# Antibody Fv design against a putative CC2985-family addiction module antidote protein

Target, from Alphaproteobacteria: MPSKSSLNVSLTPELAAFIAAKLATGRYRSASEVVRAALRLLDKQDRRQERLGDTPAPDGSHAG

Starting Fv, numbered sequentially along each chain: VH: EVQLVQSGAEVKKPGASVKVSCKASGYTFTEYYNSWVRQAPGQRLEWMGYIDPSGVITKYNEKFTGRVTITRDTSASTAYMELSSLRSEDTAVYYCARMRFKIIGDNLIPTEYWGQGTLVTVSS VL: DIQMTQSPSSLSASVGDRVTITCRASQDEPVFVNWYQQKPGKAPKLLLYYTKNLQSGVPSRFSGSGSGTDYTLTISSLQPEDFATYFCQQISSRGFTFGGGTKVEIK

Predicted structure:
Amino acid sequence: MPSKSSLNVSLTPELAAFIAAKLATGRYRSASEVVRAALRLLDKQDRRQERLGDTPAPDGSHAG
Amino acid sequence: EVQLVQSGAEVKKPGASVKVSCKASGYTFTEYYNSWVRQAPGQRLEWMGYIDPSGVITKYNEKFTGRVTITRDTSASTAYMELSSLRSEDTAVYYCARMRFKIIGDNLIPTEYWGQGTLVTVSS
Amino acid sequence: DIQMTQSPSSLSASVGDRVTITCRASQDEPVFVNWYQQKPGKAPKLLLYYTKNLQSGVPSRFSGSGSGTDYTLTISSLQPEDFATYFCQQISSRGFTFGGGTKVEIK
Repeated sequence: MPSKSSLNVSLTPELAAFIAAKLATGRYRSASEVVRAALRLLDKQDRRQERLGDTPAPDGSHAG
Repeated sequence: EVQLVQSGAEVKKPGASVKVSCKASGYTFTEYYNSWVRQAPGQRLEWMGYIDPSGVITKYNEKFTGRVTITRDTSASTAYMELSSLRSEDTAVYYCARMRFKIIGDNLIPTEYWGQGTLVTVSS
Repeated sequence: DIQMTQSPSSLSASVGDRVTITCRASQDEPVFVNWYQQKPGKAPKLLLYYTKNLQSGVPSRFSGSGSGTDYTLTISSLQPEDFATYFCQQISSRGFTFGGGTKVEIK
């Protein structure tokens, strides 16, 4: 049978507890949904940092 | 067959130290947290601390600040808990446990296995 | 610090009885509890994790529920092997916190 790729993630006890607490609220149907939501937030945070880093240098230099 | 075999019972005087060992077999030792929990006679379970799979990061219950040290020897597949400055209220059964927390598919799965316990008696 | 208060501290019951044990967290956060069974001279055994999920090999007569600060463990029809002490547990950023336990004894 063809297998689909999957990622097994090992967690600290505290992060596992965080995910379990989110599931207990009923807002998320699975641990995967919590992880996807967290990754979207990380992506938004990273894109915000990239926009802040695009400030032109005083002499016009750029990273090569 | 997972096994966690702890060292034998100990009798200590106040002010001494004790080091309890927990020898693991039947699994990949370096993939799991090793946690320590004690239970005084007739009392609730009390978490003491853990050491992470890398063997570098430890976390301790603040109640034991400065008195507990959790270590491990990967070559011997053995975890250790040392409690110093012993008092009579430290008389308890001390348990080791291995733990791992994984997401498998859509499920968050905890995996636990406990040692048999080690009675430490602190008396004058 | 989150403290876990269990009630009752002990109860007497007969085989076949429905048994309910409660556990209350001291703080109103989105929390869960795990439930452990402990027989004399033995290490605790995980029964339920994340409030309502049965550990592998645990009979379906055990169930868990609750949210916020209040959680219950229910044994729908008590069996001879169920006479033991039961503990709830919560995990937080400060570590693991256990309840005081409920001893279930033969009536």

All structures and binding outcomes here are predictions from modeled interfaces, not measurements.

## 1. Heavy-chain Phe101 and light-chain Tyr50

Changing heavy-chain Phe101 to Leu (CDR-H3) and light-chain Tyr50 to Met (CDR-L2) was predicted to be harmful. Both changes removed aromatic rings, but neither the starting design nor this variant docked reliably, so contacts could not explain the result.

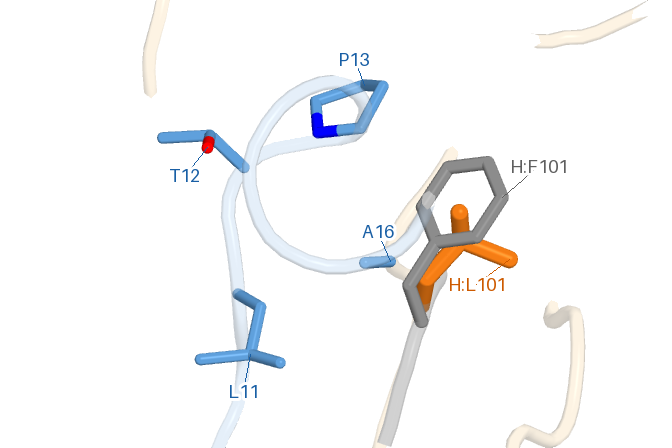
Heavy-chain Phe101 to Leu, with the old side chain gray, the new one orange, and target Leu11, Thr12, Pro13 and Ala16 blue. Dashes in these pictures mark polar contacts in a single prediction; the discussion ignores those that don't recur across predictions.

## 2. Heavy-chain Tyr33 and Leu108

Heavy-chain Tyr33 to Leu (CDR-H1) with Leu108 to Tyr (CDR-H3) underperformed the starting design in silico. One site lost a ring and the other gained one. Docking remained uncertain, and the two effects could not be separated.

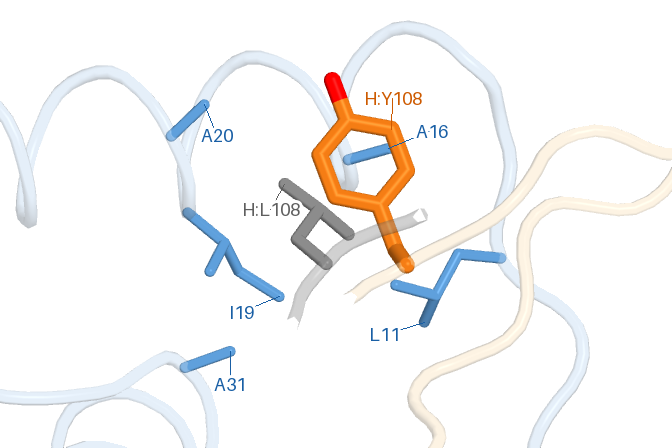
Heavy-chain Leu108 to Tyr, with target Leu11, Ala16, Ile19, Ala20 and Ala31.

## 3. Heavy-chain Tyr33

Heavy-chain Tyr33 to Phe was predicted to be harmless but no improvement, and was not kept. A pose did emerge, with the ring against target Leu11, Thr12 and Pro13. The tyrosine hydroxyl appeared dispensable.

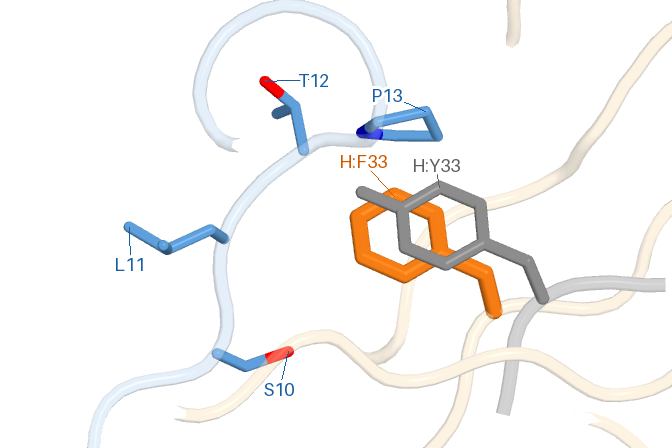
Heavy-chain Tyr33 to Phe, with target Ser10 through Pro13.

## 4. Heavy-chain Gly105 and light-chain Phe32

With heavy-chain Gly105 to Ser (CDR-H3) and light-chain Phe32 to Val (CDR-L1), the variant came out level in the prediction. The serine made no lasting contact, while the valine rested on target Ala17, Ala20 and Ala21, a nonpolar helix face. The starting design remained the best design so far.

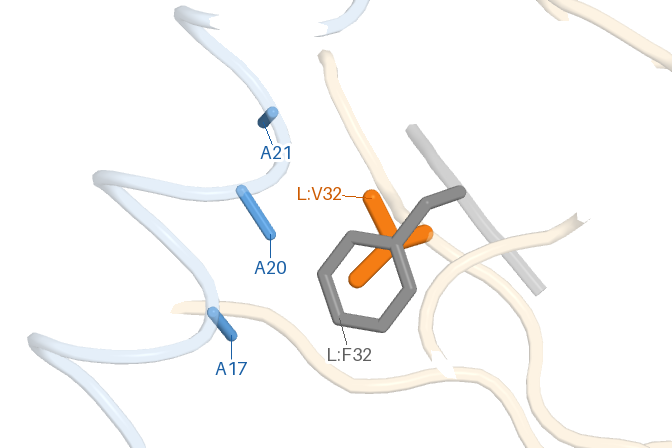
Light-chain Phe32 to Val, with target Ala17, Ala20 and Ala21.

## 5. Heavy-chain Lys102

Heavy-chain Lys102 to Glu, in CDR-H3, outperformed the starting design in silico and was carried forward. The complex now had a credible pose, although the glutamate only grazed target Asn8, Val9 and Ser10. Such light contact did not explain the gain; the charge reversal may have favored a suitable loop shape.

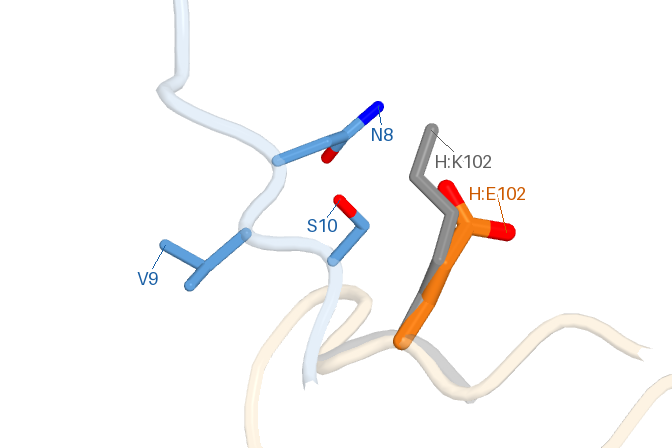
Heavy-chain Lys102 to Glu, with target Asn8, Val9 and Ser10.

## 6. Light-chain Phe32

Light-chain Phe32 to Trp came out behind the best design so far in the prediction. Phenylalanine had lain against target Ala17 and Ala20, and with tryptophan the docking became uncertain. The larger ring may have crowded the helix.

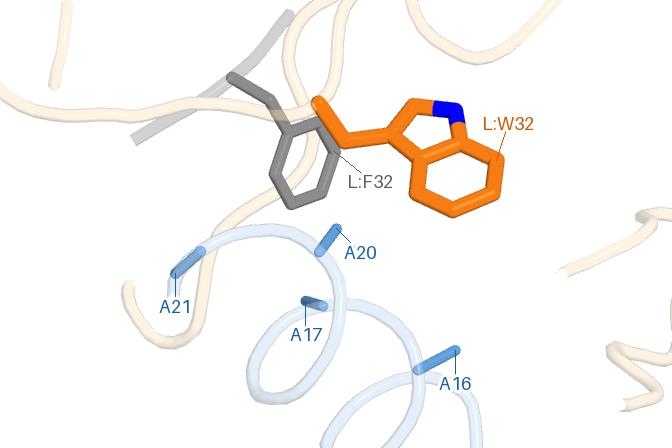
Light-chain Phe32 to Trp, with target Ala16, Ala17, Ala20 and Ala21.

## 7. Heavy-chain Arg100

Changing heavy-chain Arg100 to Gln, in CDR-H3, was predicted to be harmful. Arginine had only brushed target Ser10, yet the variant had no dependable pose. Its charge or length may have supported the loop itself.

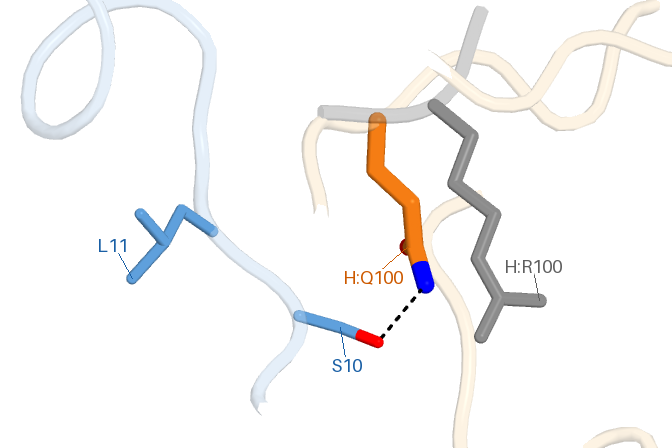
Heavy-chain Arg100 to Gln, with target Ser10 and Leu11.

## 8. Heavy-chain Asp106

Heavy-chain Asp106 to Asn, also in CDR-H3, underperformed in silico. Aspartate had sat against target Ser30, formed a backbone-to-backbone hydrogen bond with Ala31, and hydrogen-bonded to Ser32. The similarly shaped asparagine left the pose unresolved, suggesting that the negative charge mattered, as it often does at the start of a helix.

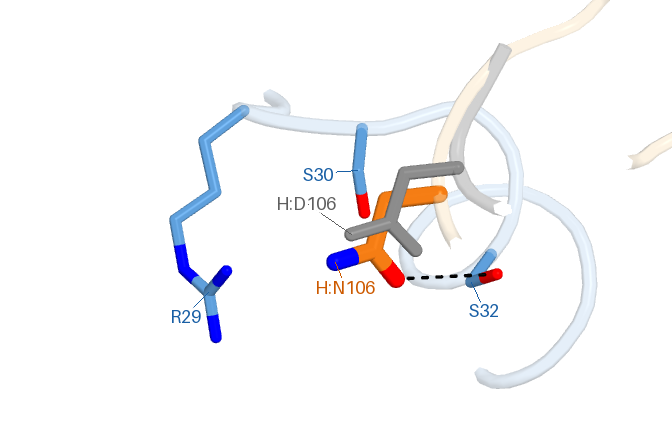
Heavy-chain Asp106 to Asn, with target Arg29, Ser30 and Ser32.

## 9. Heavy-chain Glu102 and light-chain Ile91

Reverting heavy-chain Glu102 to Lys while changing light-chain Ile91 to Val (CDR-L3) put the variant behind in the prediction. Glutamate had skimmed target Asn8 through Ser10, and isoleucine had packed against target Pro13 and Ala17. Reliable docking disappeared. Variant 5 suggested that the reversal could suffice, leaving the shorter valine's effect unknown.

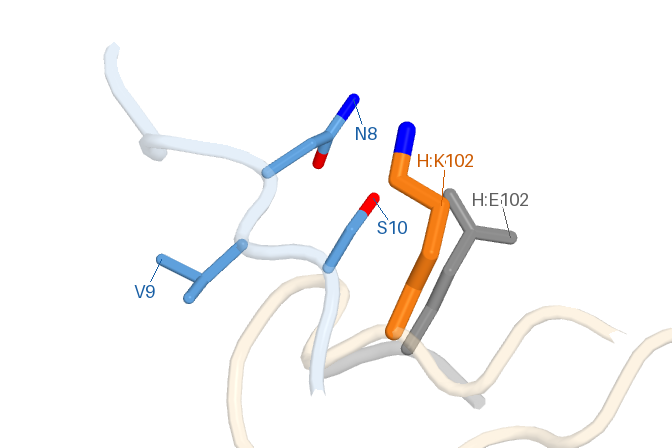
Heavy-chain Glu102 to Lys, with target Asn8, Val9 and Ser10.

## 10. Heavy-chain Arg100 and light-chain Val31

Heavy-chain Arg100 to Ala with light-chain Val31 to Ser (CDR-L1) was predicted to be very harmful. The original residues had only faint contacts, with target Ser10 and Ala24 respectively, yet the pose became uncertain. Losing arginine was a plausible cause given variant 7, though neither change was isolated here.

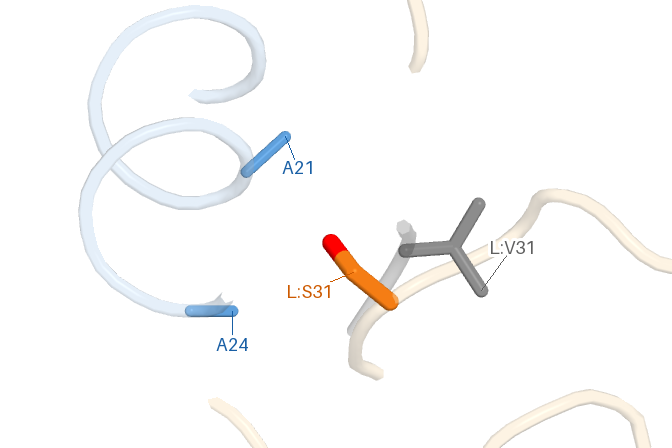
Light-chain Val31 to Ser, with target Ala21 and Ala24.

## 11. Light-chain Pro30

Light-chain Pro30 to Lys, in CDR-L1, underperformed in silico. Proline had just reached target Ala21, and the variant could not be placed with confidence. A flexible, charged residue may have loosened a loop that proline held in shape.

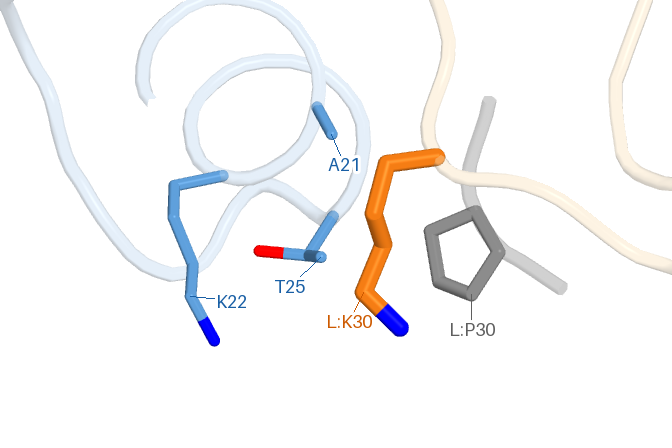
Light-chain Pro30 to Lys, laid onto the earlier design's pose, with target Ala21, Lys22 and Thr25.

## 12. Heavy-chain Pro110

Heavy-chain Pro110 to Leu, in CDR-H3, came out ahead in the prediction and joined Glu102 in the best design so far. Neither residue consistently touched the target, but contacts shifted elsewhere. Heavy-chain Leu108 gained packing against target Leu23, and light-chain Phe32 and Tyr50 against target Ala16.

Meanwhile, heavy-chain Tyr33 lost contact with target Thr12, and target Glu14 lost its hydrogen bond to heavy-chain Tyr50 and its packing with heavy-chain Lys59. Removing proline's backbone constraint may have let the loop settle against the helix.

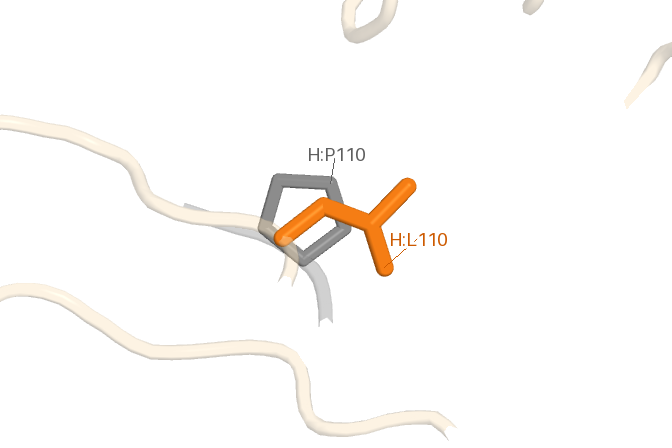
Heavy-chain Pro110 to Leu, with no target residue close enough to draw.

## 13. Heavy-chain Tyr33

The variant with heavy-chain Tyr33 to Gly fell far behind in the prediction. The ring had covered target Pro13, and without it no convincing pose remained. Together with the tolerated phenylalanine, this pointed to aromatic packing on proline as the position's role.

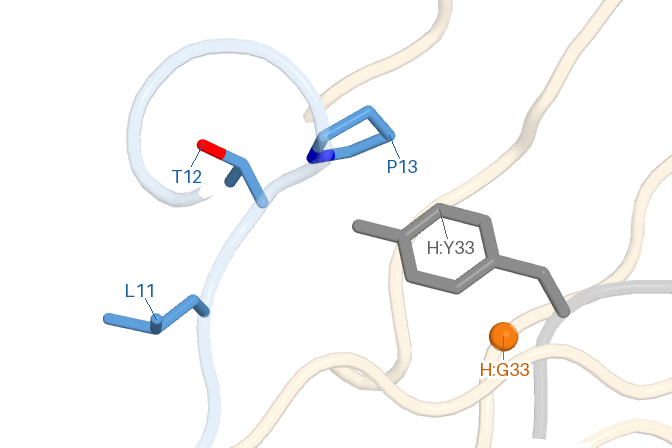
Heavy-chain Tyr33 to Gly, with target Leu11, Thr12 and Pro13.

## 14. Heavy-chain Leu108

Heavy-chain Leu108 to Ile underperformed by a wide margin in silico. Leucine had nestled against target Ile19, Ala20 and Leu23, whereas the variant docked unreliably. Isoleucine is equally large and similarly hydrophobic but branches nearer the backbone, so shape probably mattered. That would also fit variant 2, which included tyrosine here.

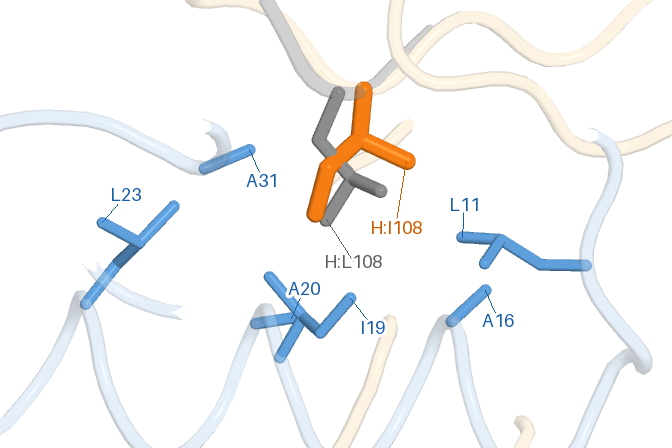
Heavy-chain Leu108 to Ile, with target Leu11, Ala16, Ile19, Ala20, Leu23 and Ala31.

## 15. Heavy-chain Tyr50 and Asp106

Combining heavy-chain Tyr50 to Arg (CDR-H2) with Asp106 to Ile was predicted to be severely harmful. Tyrosine had packed against target Pro13, and aspartate had engaged target Ser30 through Ser32. The variant gave up both a ring and a carboxylate and had no trustworthy pose; either loss could have been responsible.

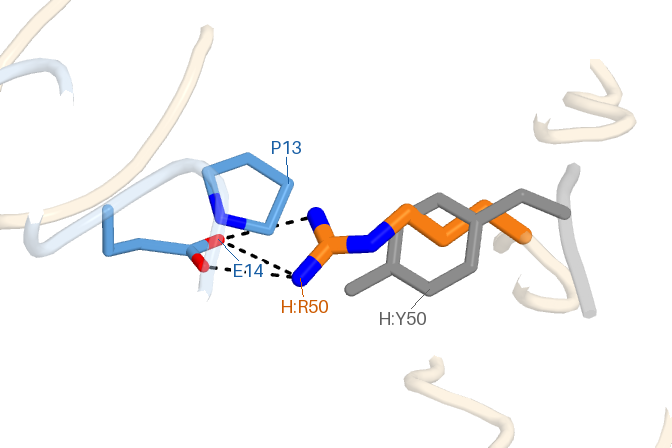
Heavy-chain Tyr50 to Arg, with target Pro13 and Glu14.

## 16. Heavy-chain Asp106

Heavy-chain Asp106 to Val alone came out far behind in the prediction. Valine's side chain cannot hydrogen-bond, and the pose that had held aspartate against target Ser30, Ala31 and Ser32 was no longer dependable. With the asparagine and isoleucine variants, this suggested a need for a small acidic residue.

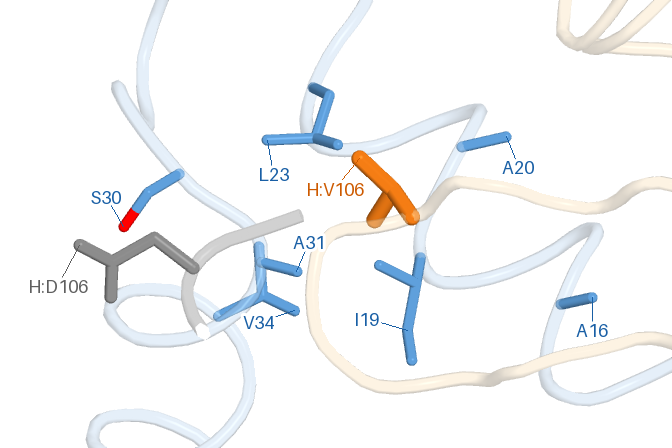
Heavy-chain Asp106 to Val, laid onto the earlier design's pose, with target Ala16, Ile19, Ala20, Leu23, Ser30, Ala31 and Val34.

## 17. Heavy-chain Ile109 and light-chain Val31

Heavy-chain Ile109 to Thr (CDR-H3) with light-chain Val31 to Ser was predicted to be helpful, and both changes were kept. Heavy-chain position 109 had no persistent target contact either way. Valine had grazed target Ala17 and Ala21, and serine also brushed Ala20, while light-chain Tyr50 lost its packing against that residue.

Both changes added polarity, but the contacts did not explain the gain, and neither could be credited alone. Serine's tolerance here made the arginine loss a likelier cause of variant 10's result.

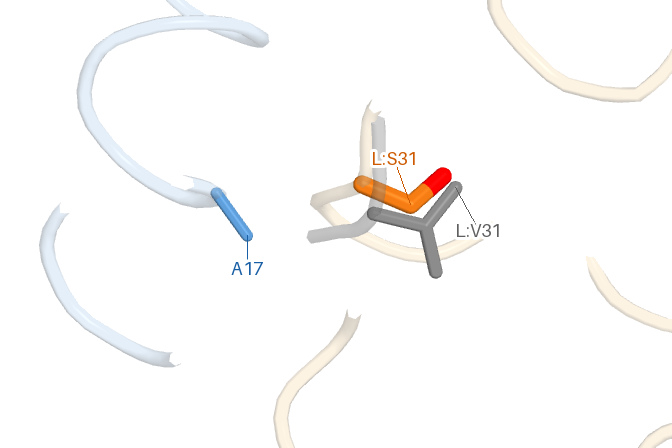
Light-chain Val31 to Ser, with target Ala17.

## The resulting design

The best design overall was variant 17: VH: EVQLVQSGAEVKKPGASVKVSCKASGYTFTEYYNSWVRQAPGQRLEWMGYIDPSGVITKYNEKFTGRVTITRDTSASTAYMELSSLRSEDTAVYYCARMRFEIIGDNLTLTEYWGQGTLVTVSS VL: DIQMTQSPSSLSASVGDRVTITCRASQDEPSFVNWYQQKPGKAPKLLLYYTKNLQSGVPSRFSGSGSGTDYTLTISSLQPEDFATYFCQQISSRGFTFGGGTKVEIK

It carried heavy-chain Lys102 to Glu, Ile109 to Thr and Pro110 to Leu, plus light-chain Val31 to Ser. It far outperformed the starting design in silico, with a moderately confident interface.

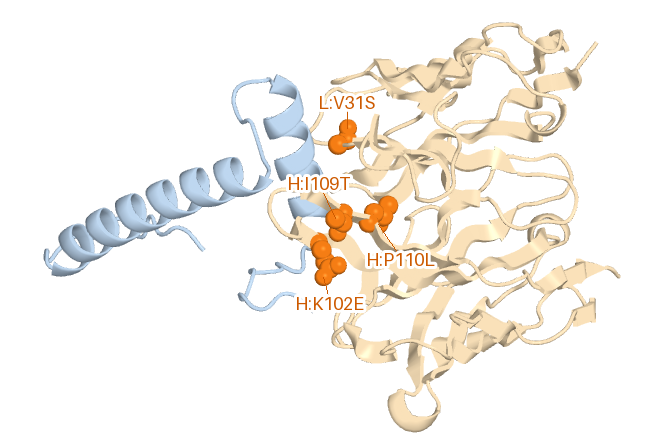
The final complex, with the target pale blue, the binder pale orange, and side chains that differ from the start as orange spheres.

## What the target wants from a binder

The predictions favored aromatic rings around target Pro13, supplied by heavy-chain Tyr33, Tyr50 and Phe101 and light-chain Phe96. Heavy-chain Tyr50 also hydrogen-bonded to target Glu14 again in the final model. Along the target helix, heavy-chain Leu108 fitted against Ile19, Ala20 and Leu23, while light-chain Phe32 covered Ala16, Ala17 and Ala20.

CDR-H3 also supplied polar anchors. Heavy-chain Phe101 and Ile103 paired their backbones with target Leu11 and Val9, respectively, and heavy-chain Gly105 and the acidic Asp106 hydrogen-bonded at target Ala31 and Ser32.

The predictions disfavored replacing heavy-chain Asp106, Leu108 or Arg100, removing the ring of heavy-chain Tyr33, enlarging light-chain Phe32, or putting lysine at heavy-chain 102 or light-chain 30. They favored preserving the core contacts and tuning nearby loop positions, since every retained change lay where target contact was light or absent.